# Reshaping a nanobody interface with TsaE

The starting design was a 114-residue nanobody set against the strands and neighbouring loops of TsaE, a tRNA threonylcarbamoyladenosine biosynthesis protein from Gammaproteobacteria. Nothing was measured: all structures and effects on binding were computed.

Target sequence: MPRPAISSRRSRASGACWPRTLRAVCPRCSTVTPPAPDPAWQLAVPDESAVARLAAAFAAELRPPMVVYLVGDLGAGKTTFARAYVHALGFEGYVKSPSYGLLETYETGGQCVLHLDLYRIEDPEELEYLAIRDLYRGNSVLLVEWPDRGANYLPIPDLVLEFSETNESRFIRCTAHSEAGRGLAKAVSDAG

Starting nanobody: QVQLVESGGGLVQAGGSLRLSCAASGSIANAPSMGWYRQAPGKQRELVAAIISKHLIVYADSVKGRFTLSRDNAKNTVYLQMNSLKPEDTAVYYCNVTEDREYWGQGTQVTVSS

Computed backbone of the complex, before any changes:
């Protein structure tokens, strides 16, 4: 299912163009084309149902393959998001926390969800043993909690969700780090 | 509005080194994300290296062990030290800083000749 392509009515992105992009030509650009506008956003998530609604929006818009880092303190909502995502794809079983075994996998909704939780990892080289590269395929979605504990043994993210709390209000900030991640971030933001 | 100015690009022989600098017009100490992307002719822009969530540094597989990302908060500058350069590193390199939105530099050309 093709989402509205960059070549639609807004193929000329405001303020930013790629020098040799296949998708957009900015009429205001000279010979150096600035990047397309970034759909970085932040959303208030006051309770678990708000986290679950966001996860459902991601499940509806995400097209594999995708690497998503879930960053935040204990209890910030990372696991709630991961569980809600798997359930939104139609999985009806119990979604276990992978913190002891590091990795749980779910085949559902046409995706292979790889839920990785590195909270208890002792040595980042253990990630090589898990053979994540072999498991990560065209239909895979990798959700990584505590990615800083994986050091250089993780794939780079397409998208990062940072779970935070400020003045007793809870937020999720989304930043994209690939074209696929930017597309997802925008699609979720547009879905509201 | 944050302005980003890249410098340090140029022509270099394979095996050589370059240091890219990105000077920001405002403080970057608390920026959620900052780093470098590159775009080679005919390819999509790809992440090279970034600091994520203020402390987590990630590198593209193709540059691990050769490139080092760093920052100097006193100078509001992000650096990319590029060693052991290869012709496939040839690209326009863009600085990126994310605050309330993404900010991008104009790009600096790196050309690695064989």
């Amino acid at each position: 299912m093709p989402r509205p392509a960059i070549s639609s009515r807004r193929s000329r992105a405001s303020g930013a163009c790629w020098p040799r992009t296949l998708r957009a030509v900015c009429p205001r650009c000279s010979t150096v084309t600035p990047p397309a506008p970034d759909p970085a956003w932040q959303l208030a998530v006051p309770d678990e149902s708000a986290v679950a609604r966001l996860a459902a929006a991601f499940a509806a818009e995400l097209r594999p393959p995708m690497v998503v880092y879930l960053v935040g303190d204990l209890g910030a909502g990372k696991t709630t998001f991961a569980r809600a995502y798997v359930h939104a794809l139609g999985f009806e079983g119990y979604v276990k926390s992978p913190s002891y075994g590091l990795l749980e996998t779910y085949e559902t909704g046409g995706q292979c969800v790889l839920h990785l939780d590195l909270y208890r990892i002792e040595d980042p080289e253990e990630l090589e043993y898990l053979a994540i590269r072999d498991l990560y395929r065209g239909n895979s979605v990798l959700l990584v909690e505590w990615p800083d504990r994986g050091a250089n043994y993780l794939p780079i993210p397409d998208l990062v969700l940072e779970f935070s709390e400020t003045n007793e209000s809870r937020f999720i900030r989304c930043t994209a780090h690939s074209e696929a991640g930017r597309g997802l971030a925008k699609a979720v933001s547009d879905a509201g | 509005q944050v302005q980003l100015v890249e410098s340090g690009g140029g022509l270099v022989q394979a095996g050589g080194s370059l240091r890219l600098s990105c000077a920001a017009s405002g403080s970057i100490a608390n920026a959620p994300s900052m780093g470098w992307y590159r775009q080679a002719p005919g390819k999509q822009r790809e992440l090279v290296a970034a600091i994520i969530s203020k402390h987590l540094i990630v590198y593209a597989d193709s540059v691990k062990g050769r490139f080092t990302l760093s920052r100097d908060n006193a100078k509001n500058t992000v650096y990319l030290q590029m060693n052991s350069l290869k012709p496939e590193d040839t690209a326009v390199y863009y600085c990126n800083v994310t605050e309330d939105r993404e900010y991008w530099g104009q790009g600096t050309q790196v050309t690695v000749s064989s």

Numbering runs sequentially along each chain, without an antibody scheme. In the binder's CDR2, Ile52, Leu56 and Val58 covered a largely nonpolar target patch that included Tyr69, Pro147, Pro157 and Val160. Pro32 in CDR1 rested on target Arg173. In CDR3, Thr98 met target Thr175, and Glu102 formed a salt bridge with target Arg182. From the framework, Tyr37 hydrogen-bonded to target His177 and Arg182.

Each trial swapped binder residues in the parent, meaning the best design up to that point.

## Trial 1: S33T + I52T

Ser33 only grazed target His177, while Ile52 lay against target Pro157, Val160 and His177. With threonine at both positions, predicted binding was far weaker, and the parent was kept. The variant could not be placed reliably. A hydroxyl on the nonpolar patch or extra bulk at 33 may have been responsible.

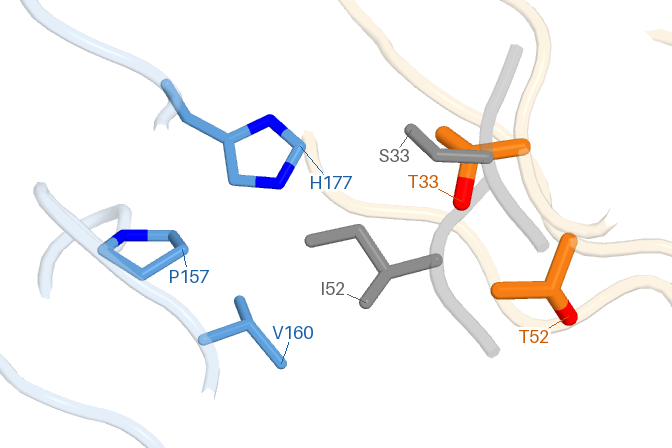
S33T + I52T laid onto the parent's pose, with old side chains gray, new ones orange, and target Pro157, Val160 and His177 blue. These views use one predicted model apiece and draw its polar contacts as dashes; only those that persist from model to model count as bonds in the text.

## Trial 2: I52F + L56R

Phenylalanine replaced Ile52 on that same patch, and arginine replaced Leu56, which touched target Tyr69, Pro147 and Asp148. The pair ranked far below the parent and gave no dependable pose. Although arginine might have paired with Asp148, both swaps probably put too much bulk into occupied space.

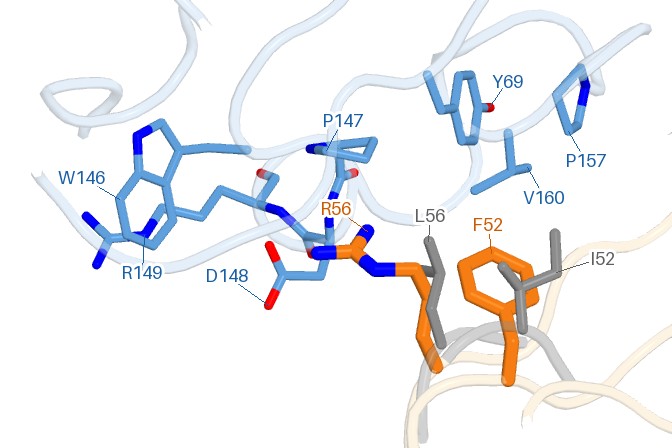
I52F + L56R on the parent's pose, near target Tyr69, Pro147, Asp148, Pro157 and Val160.

## Trial 3: I52V

This swap trimmed one carbon from Ile52 where it met target Pro157, Val160 and His177. The variant was predicted to bind better and became the parent. The pose shifted, and Val52 kept its contacts with Val160 and His177 while releasing Pro157. A shorter, still nonpolar side chain may have let the binder settle more comfortably.

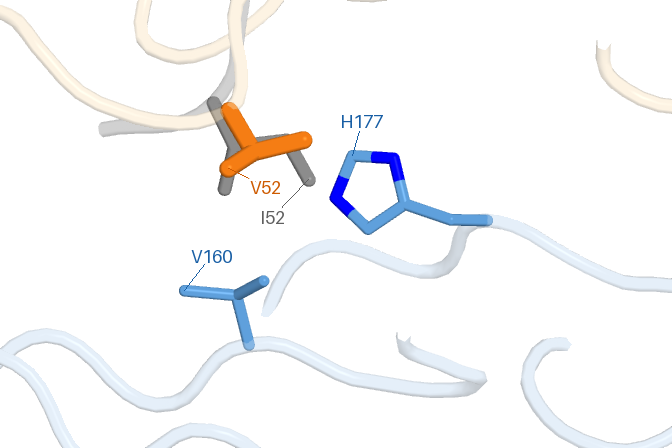
I52V beside target Val160 and His177, with the old binder laid onto the new pose.

## Trial 4: S33N

Ser33, in faint contact with target His177, became asparagine. The design came out far behind the parent, with no trustworthy pose. Because the swap stood alone, it showed that position 33 was sensitive despite its slight contact. There was probably little room for a larger side chain.

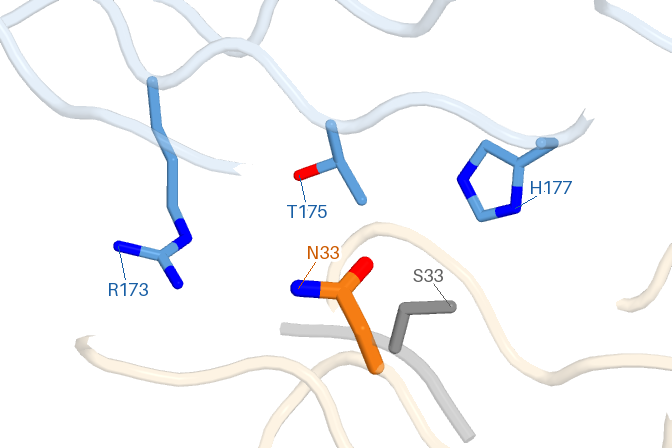
S33N with target Arg173, Thr175 and His177.

## Trial 5: S33K + S53G

Two serines changed: Ser33 beside target His177, and Ser53, which brushed target Val71. Predicted binding was far weaker than the parent's, and the placement was uncertain. A long, charged lysine would plausibly fit poorly where asparagine had already been costly, though glycine may also have loosened CDR2.

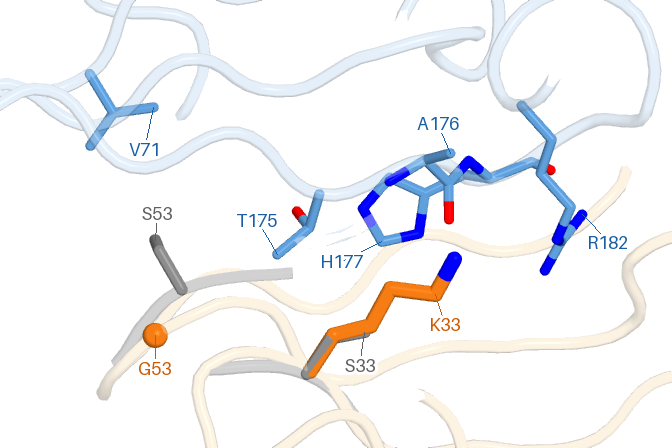
S33K + S53G on the parent's pose, near target Val71, Thr175, His177 and Arg182.

## Trial 6: S33N + L56H

Asparagine again replaced Ser33 near target His177, while histidine replaced Leu56 against target Tyr69, Pro147 and Asp148. The variant ranked far lower and lacked a reliable pose. S33N alone had produced a large loss, so the trial said little about histidine except that it offered no rescue.

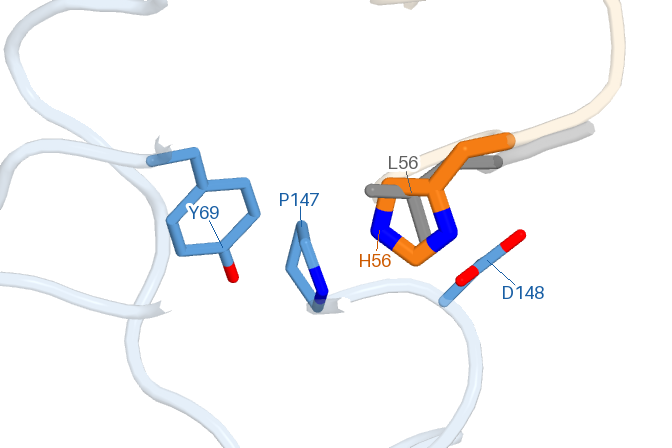
L56H with target Tyr69, Pro147 and Asp148.

## Trial 7: T98R + D100L

In the parent's CDR3, Thr98 lightly touched target Ala40 and Thr175, and Asp100 skimmed Ala40. The double swap was predicted to bind far worse, and no clear pose emerged. Adding a base and removing an acid made the loop more positive, perhaps unfavorably so near target Arg182, but neither swap was isolated.

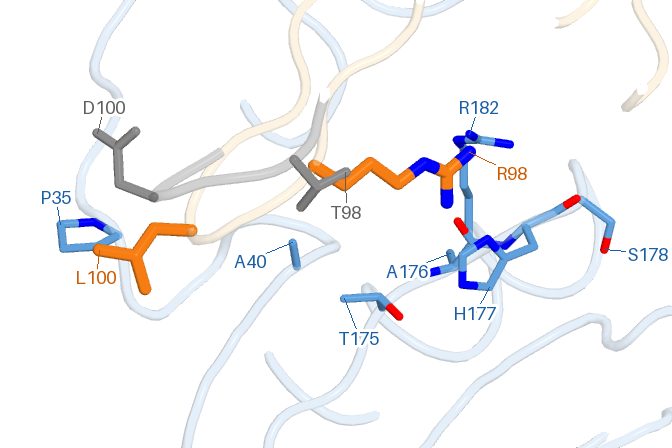
T98R + D100L on the parent's pose, near target Ala40, Thr175, His177 and Arg182.

## Trial 8: L56Y

Tyrosine alone replaced Leu56, which sat against target Tyr69, Pro147 and Asp148. The design fell far behind the parent in the prediction and could not be positioned with confidence. An aromatic neighbour does not guarantee useful stacking, and the rigid phenol ring was probably too large for this site.

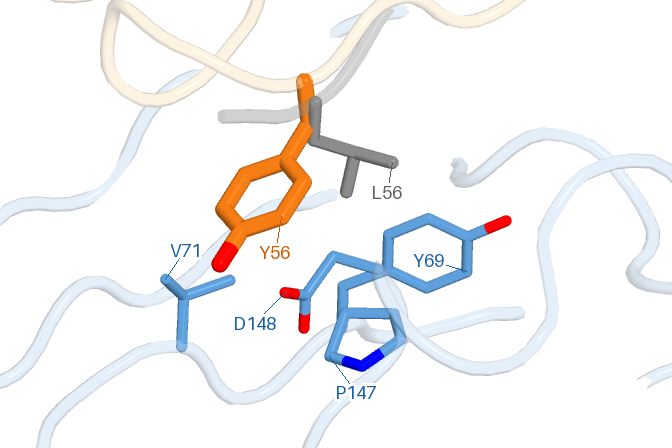
L56Y on the parent's pose, with target Tyr69, Val71, Pro147 and Asp148.

## Trial 9: P32R + Y103L

Pro32 leaned on target Arg173, whereas binder Tyr103 had no lasting target contact. The variant ranked about level with the parent, which was retained. In a shifted pose, Arg32 lay along Arg173 and hydrogen-bonded to the backbone of target Trp41 and Cys174. Binder Tyr37 gained a hydrogen bond to target His177, while binder Leu103 found no steady partner. Repulsion between the arginines may have offset the added bonds.

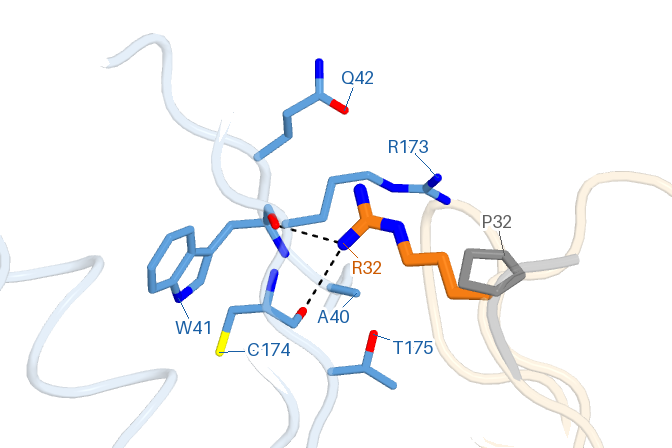
P32R near target Trp41, Arg173 and Cys174, with the old binder laid onto the new pose.

## Trial 10: T98I + E99L

Thr98 made only glancing contact with target Ala40 and Thr175, and its neighbour Glu99 made none that persisted. Predicted binding was stronger with the two swaps, and both joined I52V in the parent.

As the pose adjusted, Ile98 pressed against target Pro39 and Thr175, and binder Glu102 also reached Pro39. Leu99 had no steady contact. Fuller nonpolar packing at 98 was a plausible cause, although removing the charge at 99 could also have mattered.

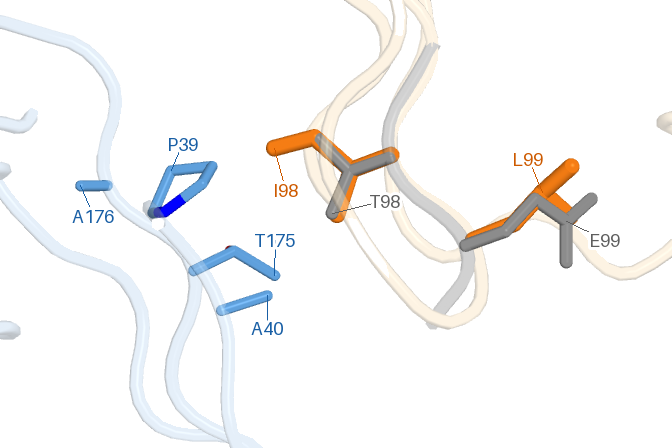
T98I + E99L near target Pro39, Ala40, Thr175 and Ala176, with the old binder laid onto the new pose.

## Trial 11: P32S + S33T

These CDR1 swaps replaced Pro32, on target Arg173, and Ser33, at the edge of target His177. The design ranked far below the parent, without a credible pose. Every enlargement of Ser33 had accompanied a large loss, suggesting crowding, though losing proline's rigidity may have contributed here.

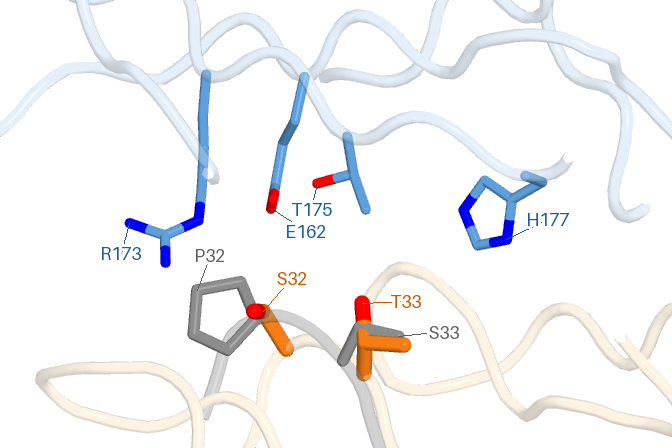
P32S + S33T with target Glu162, Arg173, Thr175 and His177.

## Trial 12: P32D

Aspartate took the place of Pro32 against target Arg173. Predicted binding was essentially unchanged, so proline stayed. The pose shifted, and Asp32 formed a salt bridge with Arg173 while also touching target Thr175. The cost of stripping water from the charges, or of a more flexible loop, may have cancelled the attraction.

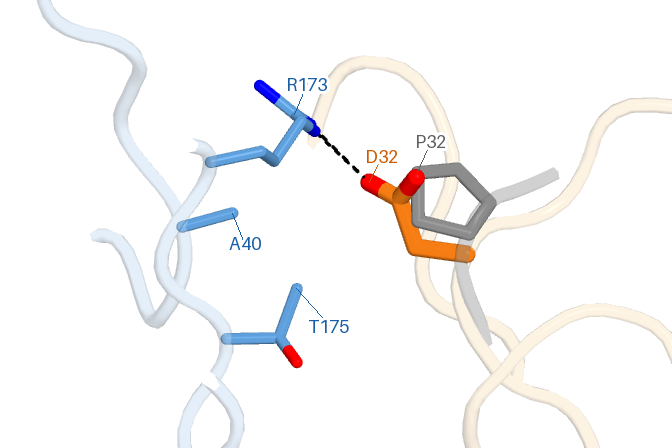
P32D with target Ala40, Arg173 and Thr175.

## Trial 13: I98K

Ile98, which rested on target Pro39 and Thr175, became lysine. The variant was predicted to bind far worse than the parent. Lys98 touched target Thr175 and His177 and hydrogen-bonded to the Ala176 backbone, but it left Pro39. In the shifted pose, binder Tyr37 lost its hydrogen bonds to the target's His177 backbone and Arg182. The new bond apparently came at the expense of more valuable interactions.

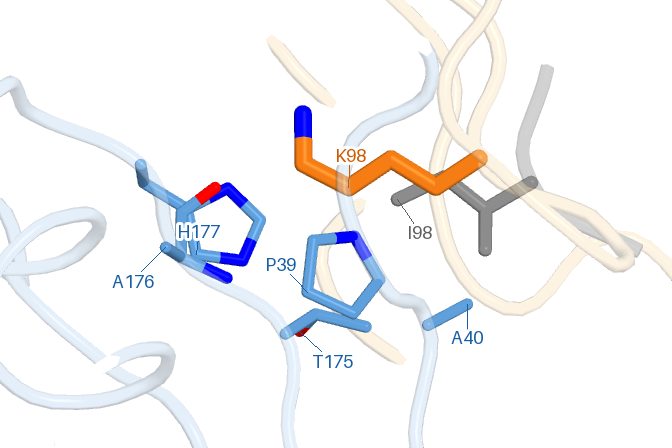
I98K with target Pro39, Thr175, Ala176 and His177.

## Trial 14: V52M

Methionine replaced Val52 against target Val160 and His177. The design came out behind the parent. Met52 kept both contacts and recovered target Pro157, but the pose moved and binder Tyr37 again lost both hydrogen bonds. As the comparison with isoleucine had suggested, a longer side chain here probably disturbed the seating of the binder.

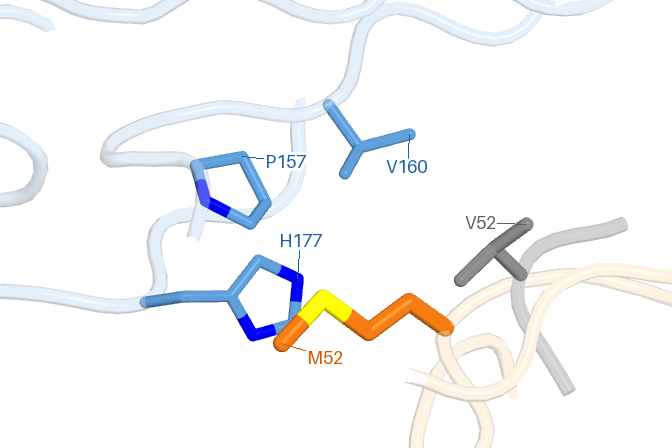
V52M with target Pro157, Val160 and His177.

## Trial 15: L56V

Leu56, lying on target Tyr69, Pro147 and Asp148, was shortened to valine. Predicted binding was weaker, and the parent stood. Val56 touched the same residues, but binder Tyr37 lost its bond to the target's His177 backbone. The binder may have shifted to keep the shorter side chain in contact, at a cost elsewhere.

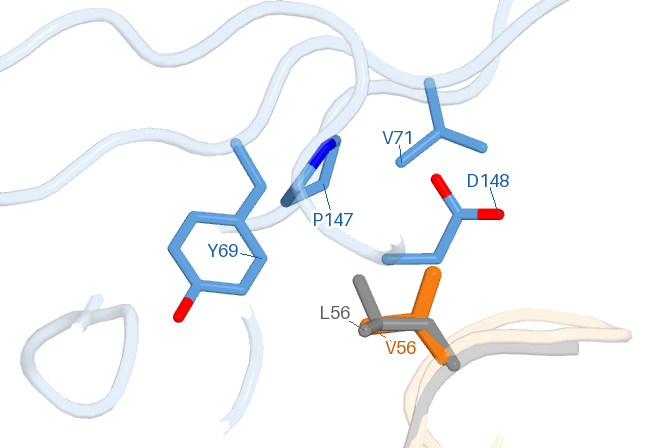
L56V near target Tyr69, Val71, Pro147 and Asp148, with the old binder laid onto the new pose.

## Trial 16: N96Y

Asn96 in CDR3 just reached target Arg182. With tyrosine there, the design ranked far lower than the parent. The pose shifted, and Tyr96 merely brushed target His177. These sparse contacts did not explain so large a loss.

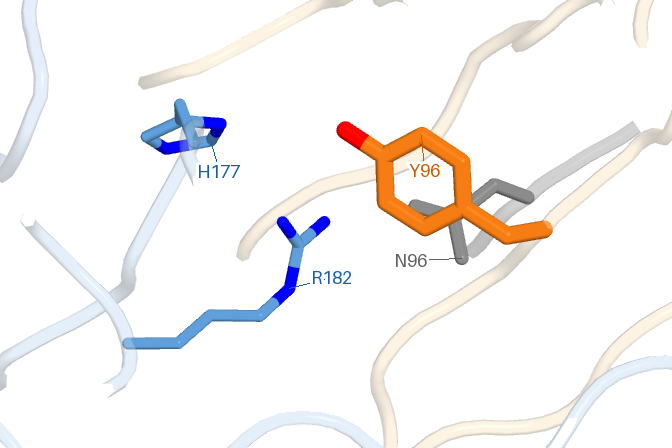
N96Y with target His177 and Arg182.

## Trial 17: P32E + E102L

Pro32 contacted target Arg173, while binder Glu102 lay on target Pro39 and formed the salt bridge with Arg182. The variant came out far behind in the prediction. It adopted a different pose, in which Glu32 touched target Gly101, Leu102 and Leu130 and hydrogen-bonded to the backbone of target Leu102 and Leu103. The binder's own Leu102 met target Tyr129. Since an acid at 32 had been tolerated, the lost salt bridge was the likelier cause, though E102L was never tried alone.

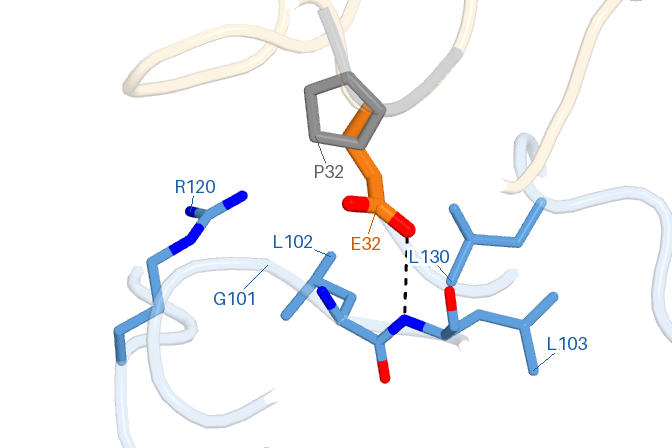
P32E near target Gly101, Leu102, Leu103 and Leu130, with the old binder laid onto the new pose.

## Trial 18: S53A + L56I

Ser53 scarcely reached target Val71, and binder Leu56 covered target Tyr69, Pro147 and Asp148. The pair was predicted to bind better than the parent and was kept. After a shift in pose, Ala53 and Ile56 both sat against Val71. Ile56 retained Asp148 but left Tyr69 and Pro147. Removing a hydroxyl and moving a branch probably gave Val71 a better nonpolar partner, although the two contributions could not be separated.

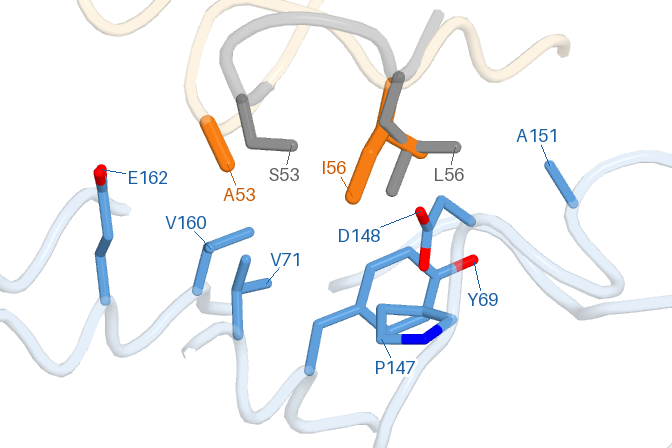
S53A + L56I with target Tyr69, Val71, Pro147 and Asp148.

## The final design

The best design carried I52V + S53A + L56I + T98I + E99L. It ranked far above the start, and its interface was predicted with confidence.

Final nanobody: QVQLVESGGGLVQAGGSLRLSCAASGSIANAPSMGWYRQAPGKQRELVAAIVAKHIIVYADSVKGRFTLSRDNAKNTVYLQMNSLKPEDTAVYYCNVILDREYWGQGTQVTVSS

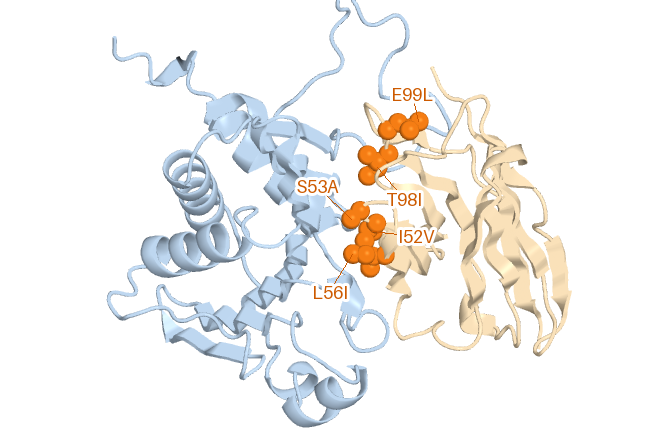
The final complex, with the target pale blue, the binder pale orange and side chains that differ from the start as orange spheres.

## What TsaE wants from a binder

The predictions favored compact nonpolar side chains in CDR2: valine at 52 against target Val160 and His177, and alanine at 53 together with isoleucine at 56 against target Val71. In CDR3 they favored isoleucine at 98 on target Thr175, introduced alongside leucine at 99.

Around these, the best design kept binder Tyr37 hydrogen-bonded to the target's His177 backbone and Arg182, and an acid at binder position 102 paired with that same arginine. Binder Leu47 and Val58 supplied further nonpolar contact with target Ile156.

The predictions argued against enlarging binder Ser33, and against methionine at 52, tyrosine or valine at 56, tyrosine at 96 and a positive charge at 98. Position 32 could accept either charge, but its new polar bonds brought no clear gain. Overall, predicted binding benefited from modest adjustments to nonpolar fit that preserved the polar contacts around target His177 and Arg182.